# A minibinder for a Butyrivibrio DNA-binding protein

A phenylalanine sits among lysines and arginines on a loop of our target, a sigma factor-like helix-turn-helix DNA-binding protein from an unclassified Butyrivibrio. Every structure and outcome here is computed, and none is measured.

Target: MAKYRKTRKFRYPLNLLRDICKTWGAEYLPVSATSDVRANLLNVVNGLTDDEIELIRLRYEEEKTFVELSDYYGISPSGVRDRMVKILKALGTKQYSDMIYKPRKDKSEIKTLEDLNLSNHAYRTLLRNNITTLDELKDIGLEGIQGLRSVGASTYNEIQDKAGFLWREERS

Starting binder: HISKEQLEKANKIKRRLFKQYPELEEIYNQAKSIDEFEEMLEEFLDELEEASGGGSDDEELQDALLQLYFQAMYIFNVKKQQ

Modelled complex:
Amino acid sequence: MAKYRKTRKFRYPLNLLRDICKTWGAEYLPVSATSDVRANLLNVVNGLTDDEIELIRLRYEEEKTFVELSDYYGISPSGVRDRMVKILKALGTKQYSDMIYKPRKDKSEIKTLEDLNLSNHAYRTLLRNNITTLDELKDIGLEGIQGLRSVGASTYNEIQDKAGFLWREERS
Amino acid sequence: HISKEQLEKANKIKRRLFKQYPELEEIYNQAKSIDEFEEMLEEFLDELEEASGGGSDDEELQDALLQLYFQAMYIFNVKKQQ
Repeated sequence: MAKYRKTRKFRYPLNLLRDICKTWGAEYLPVSATSDVRANLLNVVNGLTDDEIELIRLRYEEEKTFVELSDYYGISPSGVRDRMVKILKALGTKQYSDMIYKPRKDKSEIKTLEDLNLSNHAYRTLLRNNITTLDELKDIGLEGIQGLRSVGASTYNEIQDKAGFLWREERS
Repeated sequence: HISKEQLEKANKIKRRLFKQYPELEEIYNQAKSIDEFEEMLEEFLDELEEASGGGSDDEELQDALLQLYFQAMYIFNVKKQQ
């Protein structure tokens, strides 16, 4: 018997992307599994419900089995699988596939809030707080973002990850 | 939808990968299904990890292998339609 429990063909988030693509067959050739696709996929995931995000992380990042997840959720392993299949099929729709494979702009090309590839939730949260431009986001700062209405930990972390370069001095 | 530029980028990644790992070209050409390709890829990555102590987790390699996987998946779907 070869090495048991080797699960190393693809690491998170690429293992998730592989499974998304299997739900609709490879009718769309993803031409780049680069940092762009990684970042875009994580952005799409962060726009899901908290329950969906948790299940994805436990399944794909922590690599828990359906049996382990069934113990965690208190439902059958087939019930967990059914929840996962539903998420994967949703992520395999054209809407999400277009978001996943959208090319990201270089930092010098980032001129608008939309160019940051924020999740829909994070983008709308900034809009609700009257932050509509990159300059407004830059001016309020990370401390200011933390104090805004409806900015929870996941939204704050996303903004720090994707827009943090606005507030950090470049290293050279 | 795949642009000519995106396809050329994917083919460049494939050619570079096959030059560095000729056994992947054998796997890519000999697999009879996407499931068989995944099994052979997993064995390849297991052998690489044993030889390098972490080389299988290299991000650039992982991206290239996933791109190869999607190209294989596309080919198997085209063959099914014939």

The binder's helix 4 lies against the target's Phe10, Leu14, Leu17, Cys21 and Leu29, with salt bridges around it. Each variant carries one binder mutation and is compared with the parent, the best design so far.

## Helix 3 and the binder's C-terminal end

Problem: What does threonine in place of Glu50 do to affinity?

Solution: Predicted affinity holds about steady, and the parent stays. Neither side chain keeps a stable hold on the target from this spot on helix 3.

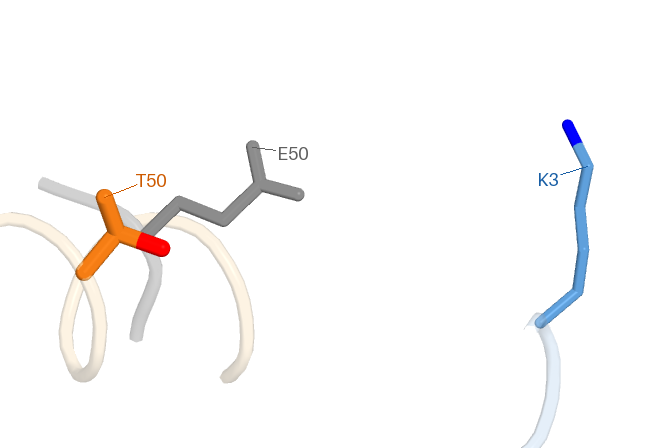
Threonine for Glu50 near the target's Lys3, with the old side chain gray, the new orange and target residues blue. Here and below, any dashes link polar atoms that lie close in one sampled model; only those that persist from model to model count as bonds in the text.

Problem: How does proline in place of Met73 affect binding?

Solution: Unfavourably: predicted binding suffers. Met73 rests on the target's Cys21, whereas the variant cannot be placed reliably. Proline lacks a backbone NH and probably disrupts helix 4.

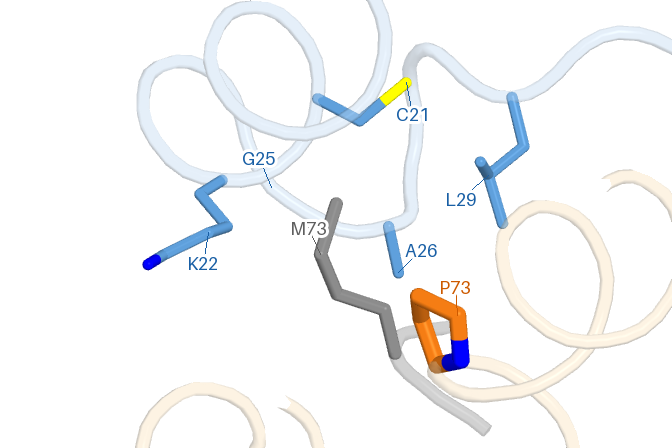
Proline for Met73, with the target's Cys21, Lys22 and Leu29.

Problem: Will aspartate in place of Asn77 make binding worse?

Solution: No, it is predicted to be about equal, so the parent stands. This loop asparagine grazes the target's Gly25 and Ala26. Aspartate packs against Ala26 and hydrogen-bonds to its backbone, without evident benefit.

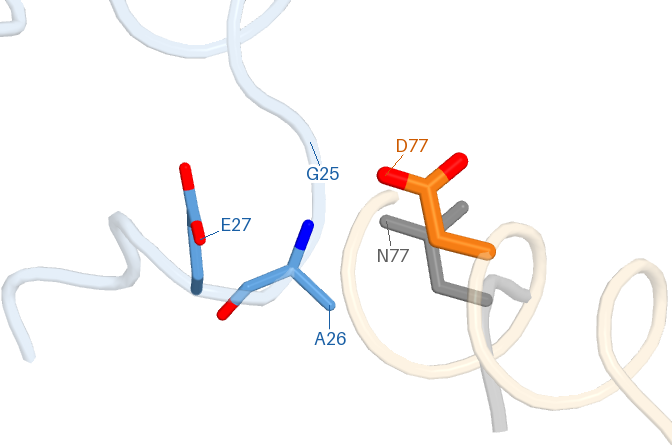
Aspartate for Asn77, with the target's Gly25 and Ala26.

Problem: Does arginine in place of Asn77 help, hurt or do neither?

Solution: It helps predicted binding, and this variant becomes the parent. Arginine also meets the target's Ala26, but hydrogen-bonds to the backbone of Lys22 and Trp24. Its long, positive side chain plausibly suits carbonyls exposed at that helix's end.

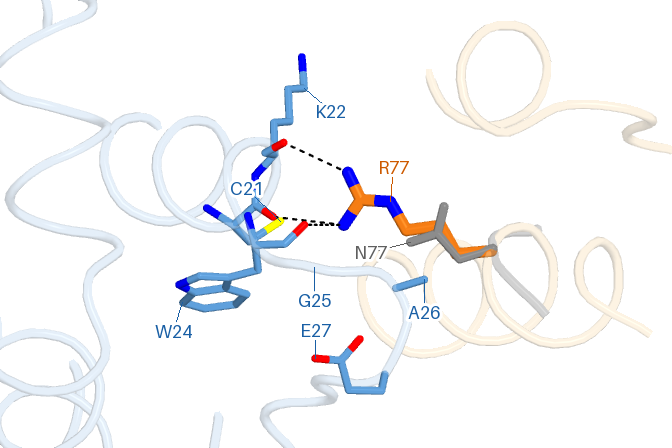
Arginine for Asn77, with the target's Lys22, Trp24 and Ala26.

## The flanks of the site

Problem: What does asparagine in place of Gln67 do to affinity?

Solution: It lowers predicted affinity. From helix 4, glutamine hydrogen-bonds to the backbone of the target's Pro30 and leans on Val31. Asparagine touches Ser32 instead, apparently too short to keep that bond.

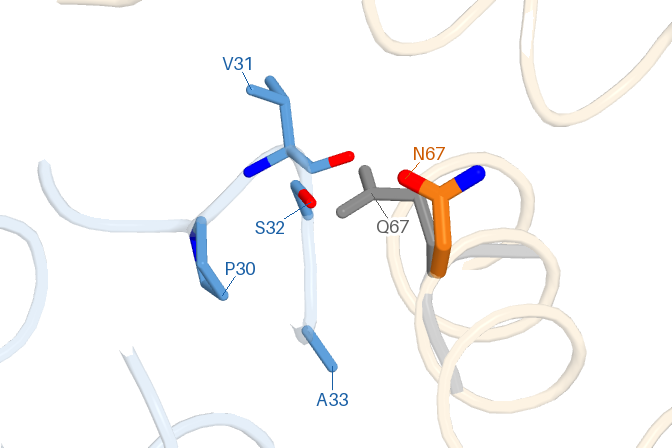
Asparagine for Gln67, with the target's Pro30, Val31 and Ser32.

Problem: What is the effect of aspartate in place of Glu42?

Solution: Unfavourable, by prediction. On helix 3, glutamate only brushes the target's Lys9, while aspartate meets Thr7. The binder's Met73 also leaves the target's Cys21, though no direct link is apparent.

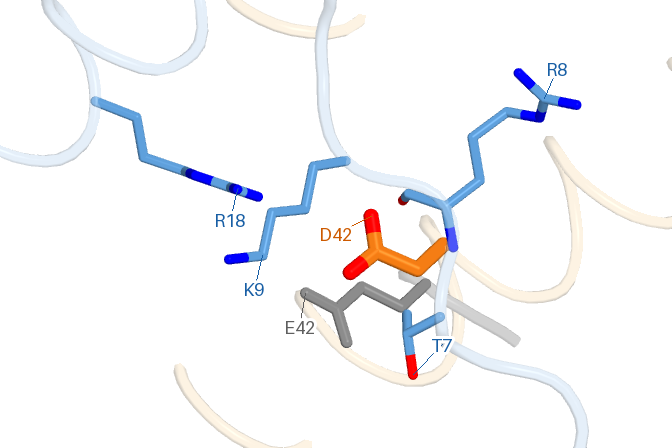
Aspartate for Glu42, with the target's Thr7 and Lys9.

Problem: Is leucine in place of Ala10 going to weaken binding?

Solution: Yes, the model expects so. Neither residue steadily touches the target from helix 1, yet the binder's Gln62 and Arg77 lose backbone hydrogen bonds to it. The extra bulk may disturb the binder's own packing.

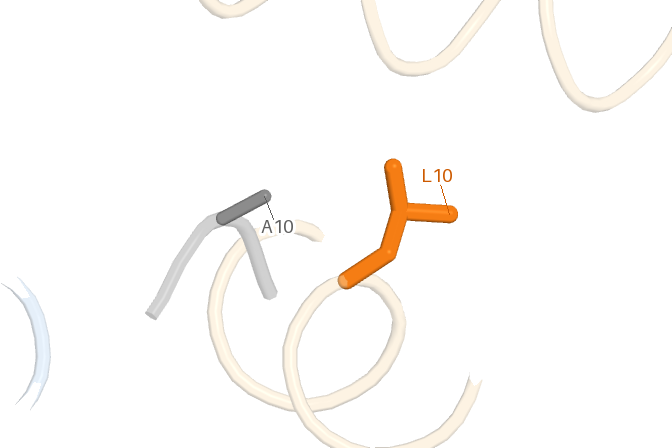
Leucine for Ala10, old binder overlaid on the new pose, with no target residue close enough to draw.

Problem: How would you rate arginine in place of Tyr74?

Solution: It helps greatly in the prediction, giving a new parent that retains Arg77. Tyrosine, on helix 4, lies against the target's Tyr28 and Leu29. Arginine keeps Leu29 and adds a hydrogen bond to Pro30's backbone, probably anchoring that loop. The binder's Asp35 also gains a salt bridge to the target's Lys22, although Arg77 loses its bond there.

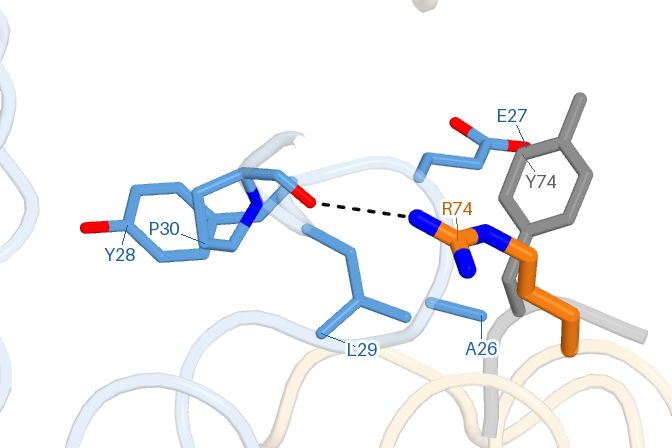
Arginine for Tyr74, with the target's Tyr28, Leu29 and Pro30.

## The middle of helix 4

Problem: What happens to affinity with valine in place of Leu66?

Solution: Predicted affinity falls sharply. Leucine spans the target's Phe10, Leu14, Leu17 and Arg18. Valine reaches only the leucines, presumably leaving this hydrophobic patch underfilled.

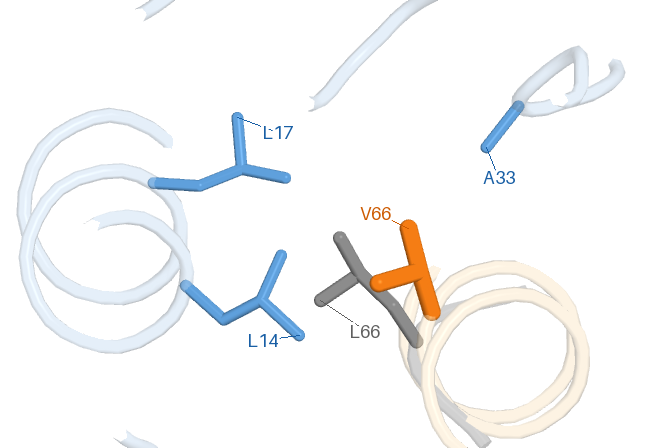
Valine for Leu66, old binder overlaid on the new pose, with the target's Leu14 and Leu17.

Problem: How would you characterise leucine in place of Asp63?

Solution: Very unfavourable for predicted binding. Aspartate forms a salt bridge with the target's Arg38. Leucine settles against Leu14 and Thr34, and the binder shifts. Nonpolar contact seems a poor exchange for the charge pair.

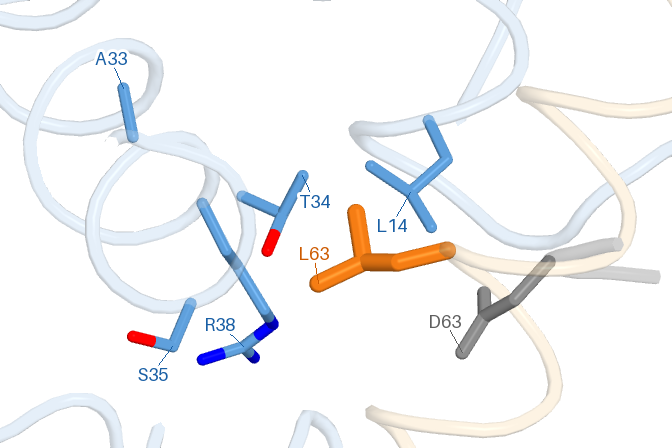
Leucine for Asp63, with the target's Leu14, Thr34 and Arg38.

Problem: Will the variant with tryptophan in place of Tyr69 bind worse?

Solution: Yes, far worse, as modelled. Tyrosine rests on the target's Arg18, and tryptophan adds Phe10, Cys21 and Lys22. However, the binder's Leu66 loses the target's Leu17, suggesting that the larger ring crowds the interface.

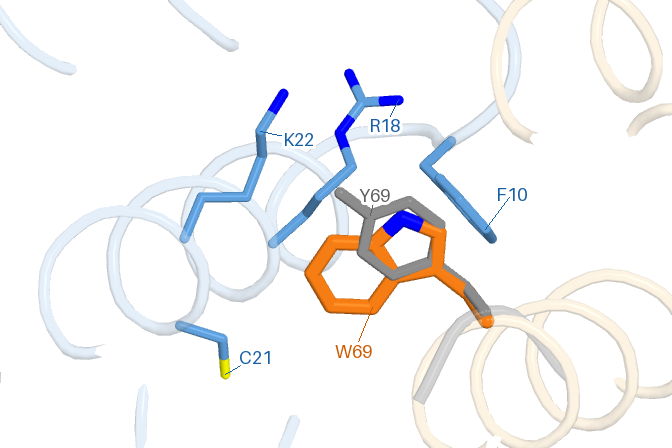
Tryptophan for Tyr69, old binder overlaid on the new pose, with the target's Phe10, Arg18, Cys21 and Lys22.

## Around the target's Lys9 and Phe10

Problem: With Arg74 now present, does aspartate in place of Glu42 help or hurt?

Solution: It hurts predicted binding again. Glutamate now touches the target's Thr7. Aspartate forms a salt bridge with Lys9, but the binder's Asp46 and Leu66 lose the target's Thr7 and Leu14, respectively. Both results suggest that length matters here as well as charge.

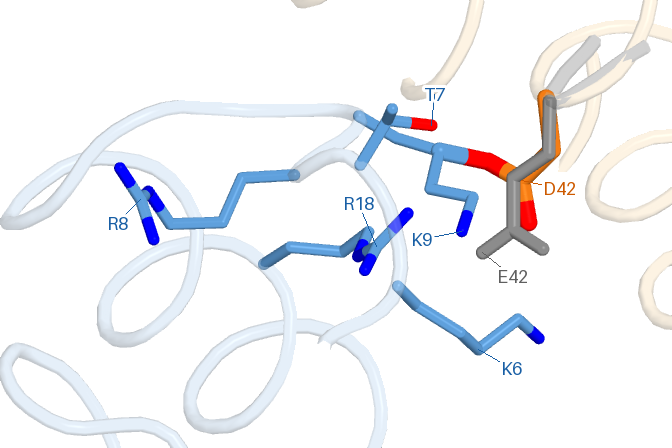
Aspartate for Glu42, with the target's Thr7, Arg8 and Lys9.

Problem: What does tyrosine in place of Leu65 do to affinity?

Solution: It lowers predicted affinity greatly. Leucine, on helix 4, packs against the target's Phe10. With tyrosine, no dependable binding arrangement emerges, perhaps because its ring does not fit.

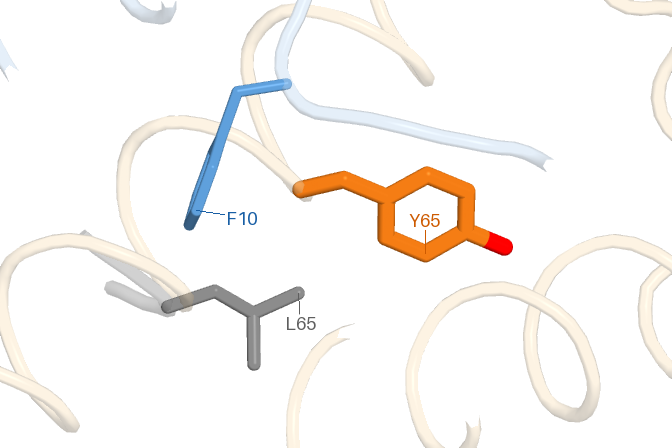
Tyrosine for Leu65, laid onto the parent's pose, with the target's Phe10.

Problem: How does isoleucine in place of Leu41 affect binding?

Solution: Predicted binding suffers badly. Leucine reaches the target's Phe10 from helix 3, while isoleucine makes no lasting contact, and the binder's Asp35 loses its salt bridge. The two side chains are isomers, so shape is the likely cause.

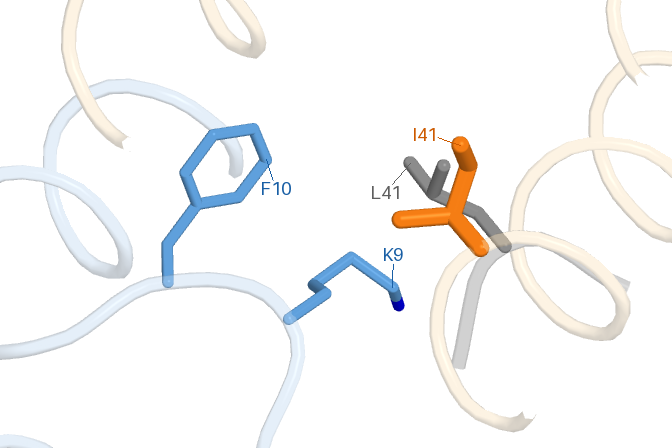
Isoleucine for Leu41, with the target's Lys9 and Phe10.

## The binder's tail

Problem: Is methionine in place of Lys80 going to weaken binding?

Solution: Yes, greatly, according to the prediction. Lysine lies against the target's Trp24, where its charge may favour the aromatic ring. Methionine lets go and the binder moves, gaining salt bridges to the target's Lys9 but losing those of Asp35 to Lys22 and Glu38 to Arg18.

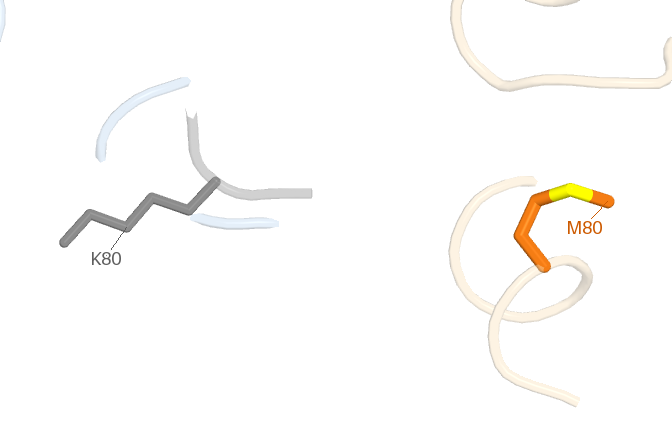
Methionine for Lys80, old binder overlaid on the new pose, with no target residue close enough to draw.

## The whole interface

The best design carries Arg74 and Arg77. It is predicted to bind far better than the start, with a confidently modelled interface.

Final binder: HISKEQLEKANKIKRRLFKQYPELEEIYNQAKSIDEFEEMLEEFLDELEEASGGGSDDEELQDALLQLYFQAMRIFRVKKQQ

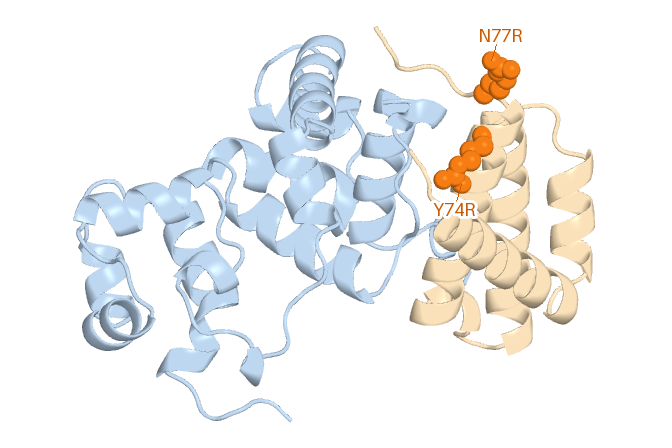
The final complex, target pale blue and binder pale orange, with the changed side chains as orange spheres.

The predictions favour leucines at binder positions 41, 65 and 66 around the target's Phe10, with Tyr69, Phe70 and Met73 covering the neighbouring surface. Acidic residues face the basic rim: the binder's Asp63 pairs with Arg38, Asp35 and Glu38 with Lys22, Glu49 with Arg8, and Asp57 with Arg11.

Long, positive side chains suit binder positions 74, beside the target's Pro30 backbone, and 80, against Trp24. Arginine is also favoured at 77, though it has no steady contact in the final model.

The predictions argue against proline at binder position 73, extra bulk at 10, 65 or 69, shorter side chains at 42, 66 or 67, isoleucine at 41, and removing the charge at 63 or 80.